Mutations in a nanobody designed against a Serratia RHS protein

The target was an RHS repeat-associated core domain-containing protein from Serratia.

Target sequence: MGCYLTPDPIGLAGGENPYAYVKNPLAWIDPLGLVPCPFKFSNNFETKLKKHAQDIYETSRKLGVPVAKGDKEGMKNFILSIVNDGSNLANPKFPWNTIESTSAYVKGKAVVLVNNSTNEILTFLHKDRISSFLQEAIK

Starting nanobody, numbered sequentially like the target: EVQLVESGGGLVQPGGSLRLSCAASGGTISDYTMGWFRQAPGKEREFVAAINTKDGSTAYADSVKGRFTISADNSKNTAYLQMNSLKPEDTAVYYCAKDQNFKYDDWGQGTLVTVSS

Backbone model:
């Protein structure tokens, strides 16, 4: 299964007969099998996920979807829910790094930083505990 | 420890141009994100432009796209903001800032830009 790292230029739901969508309820299949690349956790962030647990618990609780203590998969699913919703992407996108270009996804007090080149989730931050630079940039 | 000093502000007529400089001392700008922000009287400080000094990628507020250009010269430890086609609504104090690891930042004292007939 192939993927692409930029926004889906076609925006297709899978289907082999695109003009059937106009008059036929059959699902349209993407003939190339291309979808936006899935987000993934960088190895560094995944191994250090517990260090972010307090921020994840506080921000998820405030959003009404609390993550249970010790629930590593729940923490990861919460983070994925934020980045998989493109409306959470801060505008403008910022070239964040000491390392690589990144984007910020923001929902409530949750801030997730993603590597623009790889779609890797780099870190999780609480909006009230970040630099003034980042706070101003993601408003 | 790190000092950022802005310069190049002043009075300019609408349609004019200015180039702001942000000279850093006591630390490097290399491998950090540099940004410009502005604050007009009675308004909140707002983002203007940012540059990744490692790979040169940039971001701009919609209100300045196509008119302003951020750049950095790592060898001179200086960031720049070229401002063209200036409008009265660009009148503000312009601040340079340096972000370090999303947790620390340094800010300059600001330079005043006035765009007026």
């Amino acid at each position: 299964m192939g993927c692409y790292l930029t926004p889906d230029p076609i925006g297709l739901a899978g289907g082999e007969n695109p003009y059937a969508y106009v008059k036929n309820p059959l699902a349209w299949i993407d003939p190339l099998g291309l979808v936006p690349c899935p987000f993934k956790f960088s190895n560094n962030f995944e191994t250090k996920l517990k260090k972010h647990a307090q921020d994840i618990y506080e921000t998820s609780r405030k959003l009404g979807v609390p993550v249970a203590k010790g629930d590593k998969e729940g923490m990861k699913n919460f983070i994925l829910s934020i980045v998989n919703d493109g409306s959470n992407l801060a505008n403008p996108k910022f070239p964040w790094n000491t390392i690589e270009s990144t984007s910020a996804y923001v929902k409530g007090k949750a801030v997730v930083l993603v590597n623009n080149s790889t779609n890797e989730i780099l870190t999780f931050l609480h909006k009230d505990r970040i630099s003034s630079f980042l706070q101003e940039a993601i408003k | 420890e790190v000092q950022l000093v802005e310069s190049g502000g002043g009075l300019v007529q609408p349609g004019g141009s200015l180039r702001l400089s942000c000279a850093a001392s006591g630390g490097t700008i290399s491998d950090y994100t540099m940004g410009w922000f502005r604050q007009a009287p009675g308004k909140e400080r707002e983002f203007v432009a940012a540059i990744n000094t490692k790979d040169g990628s940039t971001a701009y507020a919609d209100s300045v796209k196509g008119r302003f250009t951020i750049s950095a010269d790592n060898s001179k430890n200086t960031a720049y903001l070229q401002m063209n086609s200036l409008k009265p609504e660009d009148t503000a104090v312009y601040y340079c800032a340096k972000d370090q690891n999303f947790k620390y930042d340094d800010w300059g004292q600001g330079t005043l830009v006035t765009v007026s007939s």

All structures and binding outcomes came from computed models of the complex, and none was measured.

1. Mutating binder Ser57 to Trp was predicted to make binding much weaker. This CDR2 serine had only grazed target Pro95, and with tryptophan the nanobody could not be placed reliably. The large ring may not have fitted at the interface edge. The starting design remained the parent.

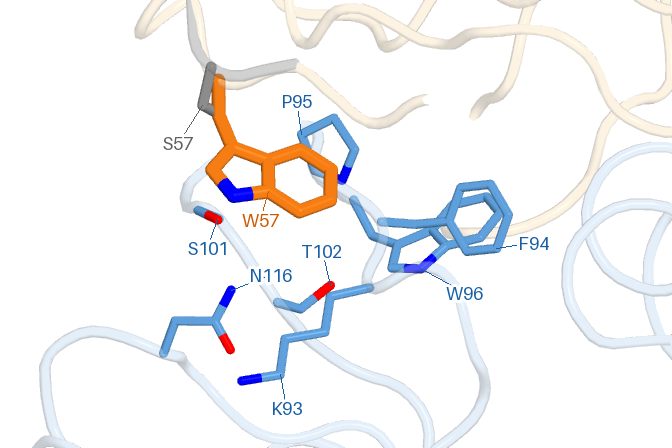
Ser57 to Trp, overlaid on the parent's pose near target Phe94, Pro95 and Trp96, with the old side chain gray, the new one orange and target residues blue. Each close-up shows one of several predicted models, with close polar atoms joined by dashes; some don't hold up in repeat predictions, and the text doesn't count them.

2. With Asp99 to Pro and Phe102 to Leu in CDR3, binding was expected to be far poorer. Binder Asp99 had hydrogen-bonded to target Ser131 and touched Phe133, while binder Phe102 lay against target Trp96, Leu113, Leu125 and Leu134. The variant gave no dependable pose to show which change mattered, and it was dropped.

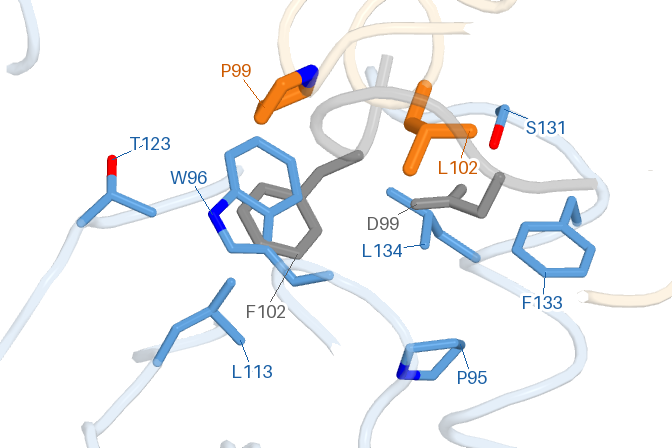
Asp99 to Pro and Phe102 to Leu, with target Trp96, Leu113, Ser131 and Phe133.

3. Asn52 to Asp in CDR2, with Asn101 to His and Tyr104 to Trp in CDR3, left the nanobody a much weaker predicted binder. Binder Asn52 had rested on target Pro95, whereas the other two made little or no contact. No trustworthy complex emerged, possibly because a new charge beside a target loop was unfavorable. The parent was retained.

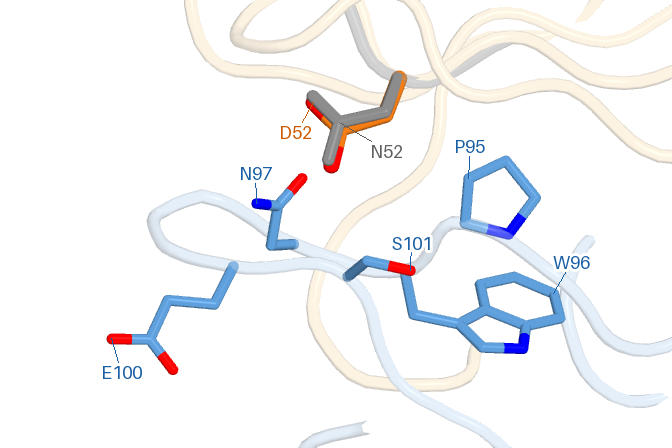
Asn52 to Asp, overlaid on the parent's pose near target Pro95, Trp96 and Asn97.

4. For Lys54 to Gln in CDR2, the prediction was improved binding. The lysine had brushed target Thr98 and Ile99, and the glutamine brushed target Asn97 and Thr98. Elsewhere, binder Phe102 lost contact with target Leu125. These contacts did not explain the gain, though removing a positive charge may have helped. This variant became the parent.

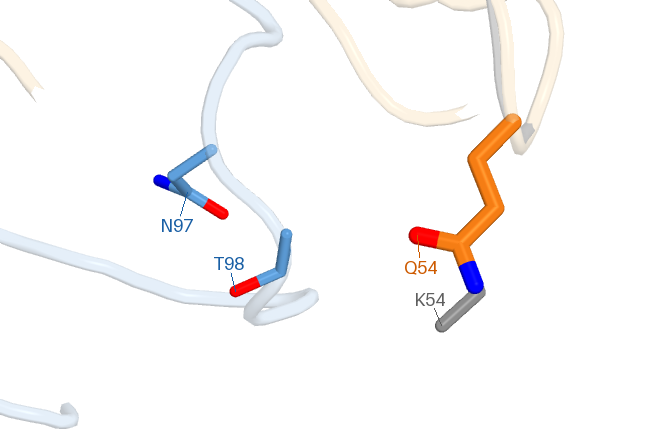
Lys54 to Gln near target Asn97 and Thr98, with the previous binder overlaid on the new pose.

5. The variant with Asn52 to Asp and Asp105 to Lys, set against the parent, was modelled as a far weaker binder. Binder Asn52 had hydrogen-bonded to the backbone of target Pro95 and Asn97, and CDR3 Asp105 to target Ser132. Aspartate lacks asparagine's hydrogen-bond donor, and lysine reversed the charge at the start of a target helix, so either could have hurt. The variant had no reliable pose and was discarded.

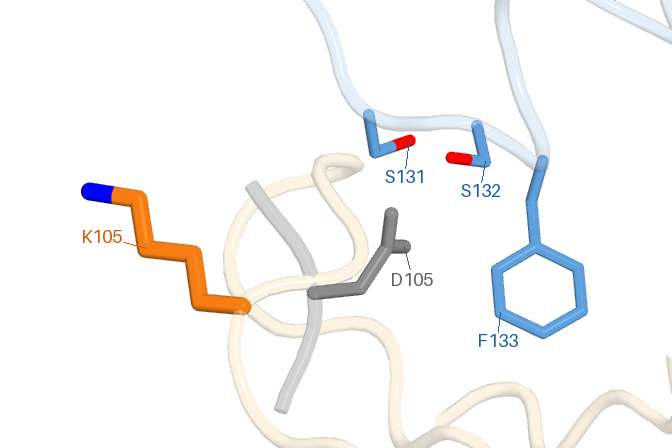
Asp105 to Lys, overlaid on the parent's pose beside target Ser131, Ser132 and Phe133.

6. Introducing Asp99 to Val and Asp105 to Ser was predicted to weaken binding greatly. The two binder aspartates had hydrogen-bonded to target Ser131 and Ser132, respectively. Valine's side chain cannot form such bonds, and serine is shorter and uncharged, which may explain why placement became uncertain. Neither mutation was kept.

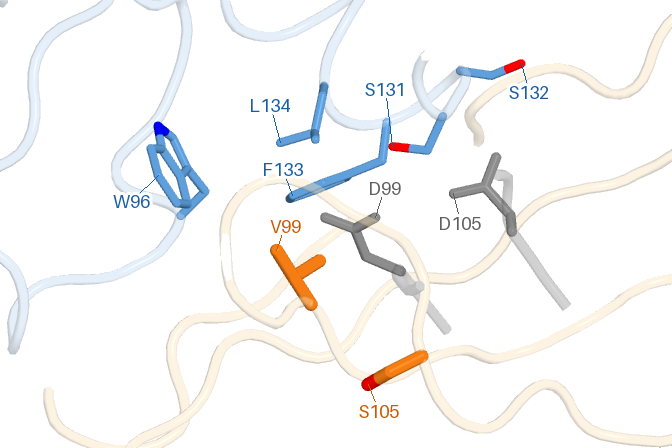
Asp99 to Val and Asp105 to Ser, with target Ser131, Ser132 and Phe133.

7. When Thr33 to Ile in CDR1 was combined with Phe102 to Leu and Lys103 to Glu in CDR3, much poorer binding was expected. Binder Thr33 had contacted target Trp96 and Phe133, the phenylalanine had met target Asn97, Leu113 and Leu134, and the lysine had lain against target Leu125. No credible pose remained, and no single cause could be assigned. The parent stood.

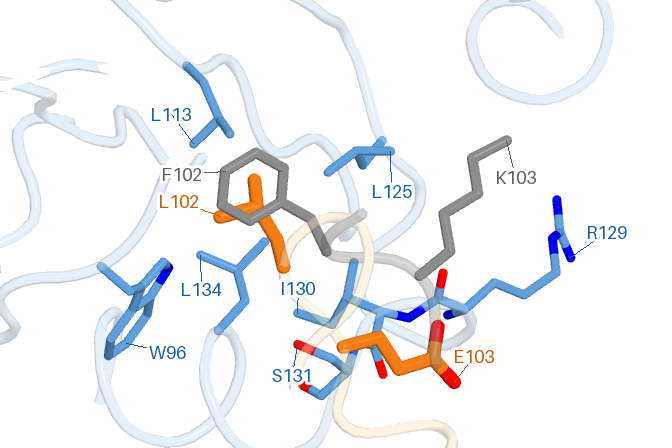
Phe102 to Leu and Lys103 to Glu, overlaid on the parent's pose near target Leu113, Leu125 and Ser131.

8. Asp31 to Asn, Thr33 to Lys and Phe102 to Leu left the nanobody a weaker binder in the prediction. In CDR1, Asn31 lost a marginal contact with target Thr98, and Lys33 lost target Trp96 and only skimmed Phe133. Binder Leu102 sat against target Leu113, Leu125 and Leu134 and kept its backbone bond to Ser131. The pose shifted, bringing new contacts with target Glu136 and the Phe133 backbone but breaking the bond from binder Asp99 to target Ser131. The losses apparently outweighed the gains, and the variant was set aside.

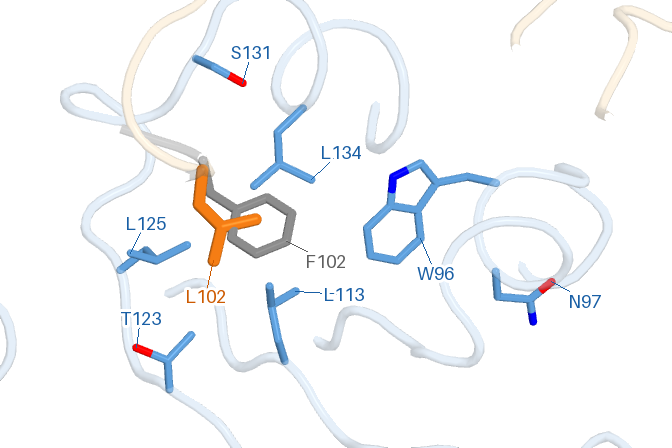
Phe102 to Leu among target Trp96, Leu113, Leu125 and Leu134.

9. For Asp99 to Pro, Gln100 to Lys and Lys103 to Glu, computed binding improved over the parent. Binder Pro99 gave up the hydrogen bond to target Ser131 but pressed against Trp96 and Phe133. Binder Glu103 still touched target Leu125 and added a salt bridge to Lys51 and a backbone bond to Ser131. Binder position 100 made no consistent contact before or after.

Among other adjustments, binder Asp105 gained a hydrogen bond to target Ser131, perhaps compensating for the one lost, and binder Phe102 left target Leu134. The salt bridge was a plausible contributor, though no variant isolated it. All three mutations were carried forward.

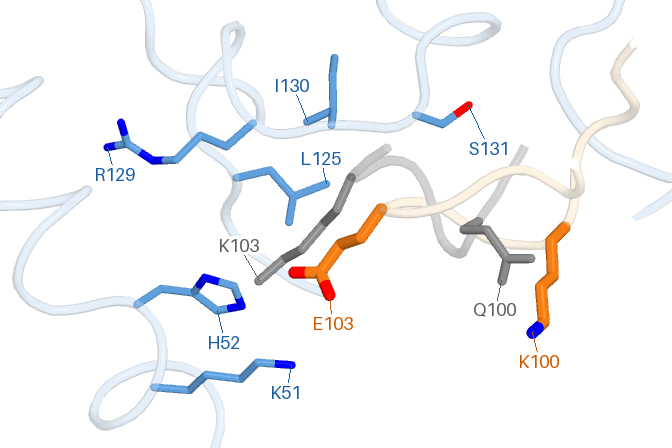
Lys103 to Glu and Gln100 to Lys, with target Lys51, Leu125 and Ser131.

10. Compared with the new parent, the variant with Gly35 to Thr and Pro99 to Ser was a far weaker predicted binder. CDR1 Gly35 had just reached target Phe133, a ring that binder Pro99 also contacted. Threonine may have crowded that ring, or serine may have offered too little nonpolar surface. The pose was unreliable, and both mutations were dropped.

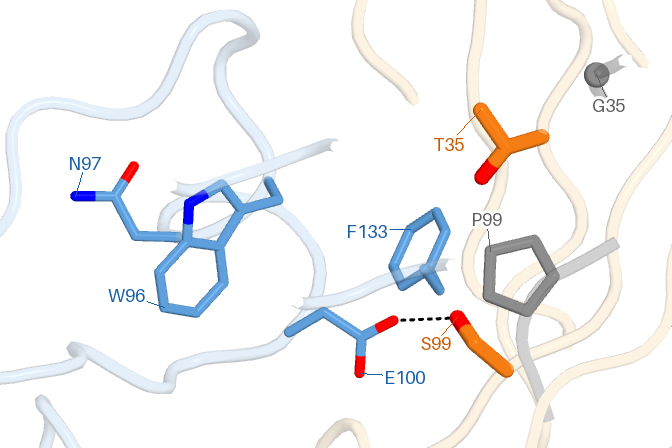
Gly35 to Thr and Pro99 to Ser, with target Trp96 and Phe133.

11. Adding Gly35 to Arg and Pro99 to Thr was expected to make binding much weaker. Arginine put bulk and charge where glycine had left room beside target Phe133, while threonine replaced the proline ring that met target Trp96 and Phe133. Either could have accounted for the lack of a convincing complex. The parent was unchanged.

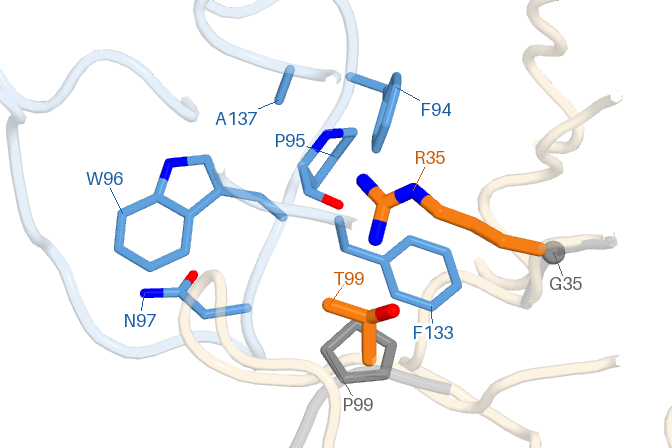
Gly35 to Arg and Pro99 to Thr, overlaid on the parent's pose near target Phe94, Trp96 and Phe133.

12. With Tyr32 to His and Phe102 to Tyr, binding was predicted to be comparable. CDR1 His32 touched target Thr98 more lightly than tyrosine had. Binder Tyr102 kept target Trp96, Leu113 and the Ser131 backbone bond but lost target Thr102 and Leu122, and binder Pro99 lost target Trp96. An aromatic ring seemed to preserve the important contacts, but with no gain the parent stayed.

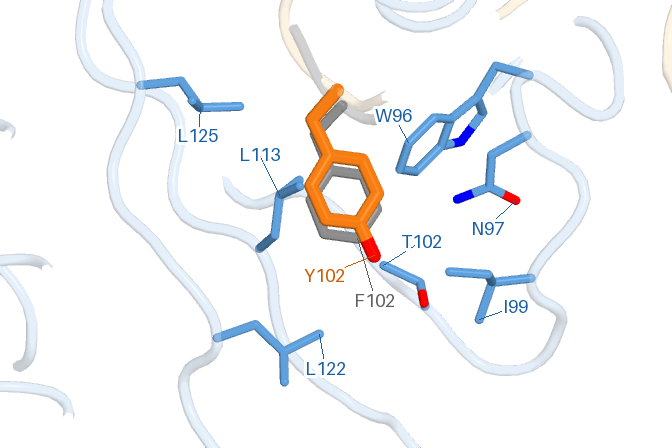
Phe102 to Tyr among target Trp96, Thr102, Leu113 and Leu122.

13. Phe102 to Leu alone left the nanobody a much weaker binder in the model. The ring had contacted target Trp96, Thr102, Leu113 and Leu122, and without it the binder had no dependable placement. The smaller, branched leucine probably filled this patch less well, which may also have hurt variants 2, 7 and 8, although variant 8 accommodated it in a shifted pose. Phenylalanine was retained.

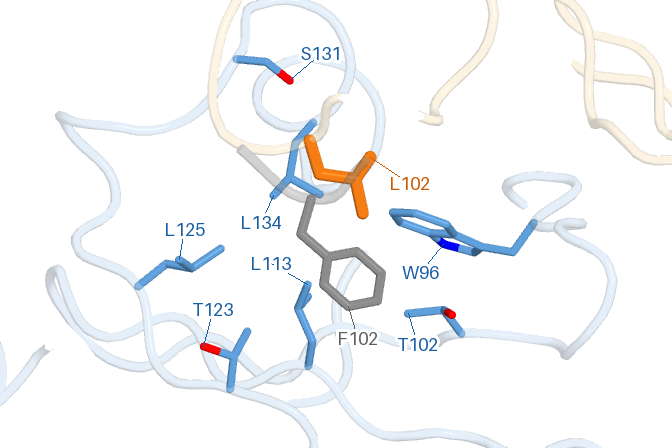
Phe102 to Leu, with target Trp96, Thr102, Leu113 and Ser131.

14. For Thr33 to Ile and Tyr104 to Phe, the prediction was stronger binding than the parent's. Binder Ile33 kept contact with target Phe133 but lost Phe94 and a hydrogen bond to the Pro95 backbone. Binder position 104 only grazed target Ser131 with either ring. The contacts did not account for the gain, although isoleucine may have suited the nonpolar target ring better. Both mutations were carried forward.

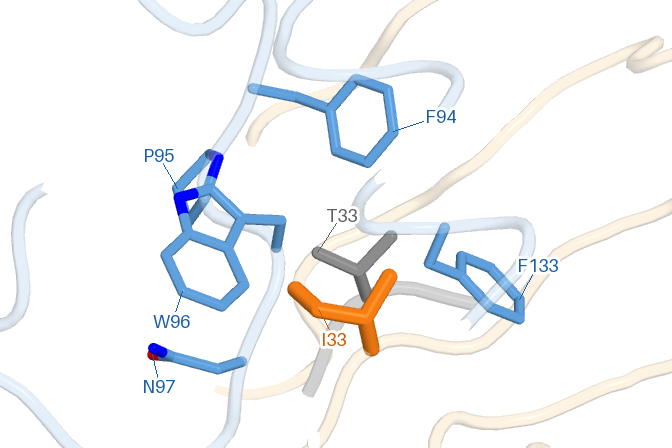
Thr33 to Ile, with target Phe94, Pro95 and Phe133.

15. The variant with Gly35 to Arg, Pro99 to Met and Glu103 to Gln, set against that parent, was computed to bind far more weakly. The first two mutations enlarged binder residues adjoining target Phe133, and the third removed the charge that paired with target Lys51. Crowding or the lost salt bridge could have been responsible, but the pose was too uncertain to tell. The variant was rejected.

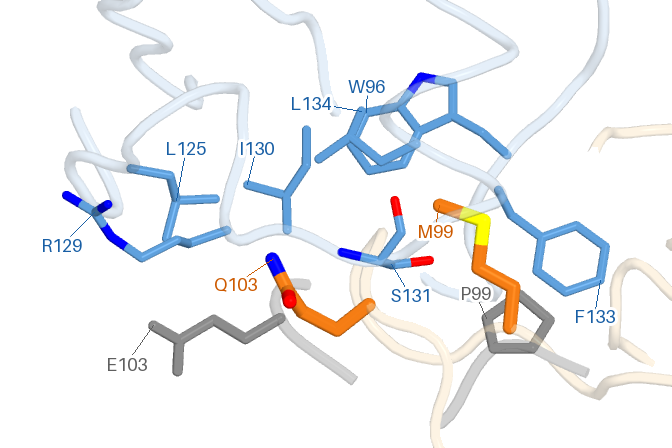
Glu103 to Gln and Pro99 to Met, overlaid on the parent's pose near target Leu125, Ser131 and Phe133.

Variant 14 was the best design overall, with a confidently modelled interface and far better predicted binding than the start. It carried Thr33 to Ile, Lys54 to Gln, Asp99 to Pro, Gln100 to Lys, Lys103 to Glu and Tyr104 to Phe.

Final sequence: EVQLVESGGGLVQPGGSLRLSCAASGGTISDYIMGWFRQAPGKEREFVAAINTQDGSTAYADSVKGRFTISADNSKNTAYLQMNSLKPEDTAVYYCAKPKNFEFDDWGQGTLVTVSS

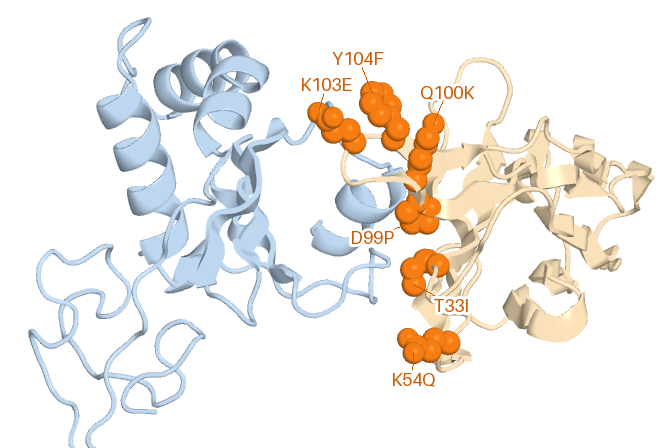
The final complex, with the target pale blue, the binder pale orange and side chains that differ from the start as orange spheres.

The predictions favored a compact, nonpolar seat for target Phe133, built from binder Ile33, Phe37, Ala97 and Pro99, while binder Phe47, Ala50 and Ala59 covered target Phe94. They also favored an aromatic ring at binder position 102, against target Trp96 and Leu113. On the polar side, the backbone of binder residues 102 and 103 paired with target Ser131, and the preferred design had acidic side chains at binder 103, facing target Lys51, and at binder 105, bonding to target Ser131 and Ser132. At the edge, glutamine was favored over lysine at binder 54.

The clearest change to avoid was leucine at binder 102, along with tryptophan at binder 57, as each was predicted to be very damaging alone. Enlarging binder Gly35, introducing Asp52, or replacing Pro99 or Asp105 also accompanied large predicted losses, but these changes were tested only in combinations.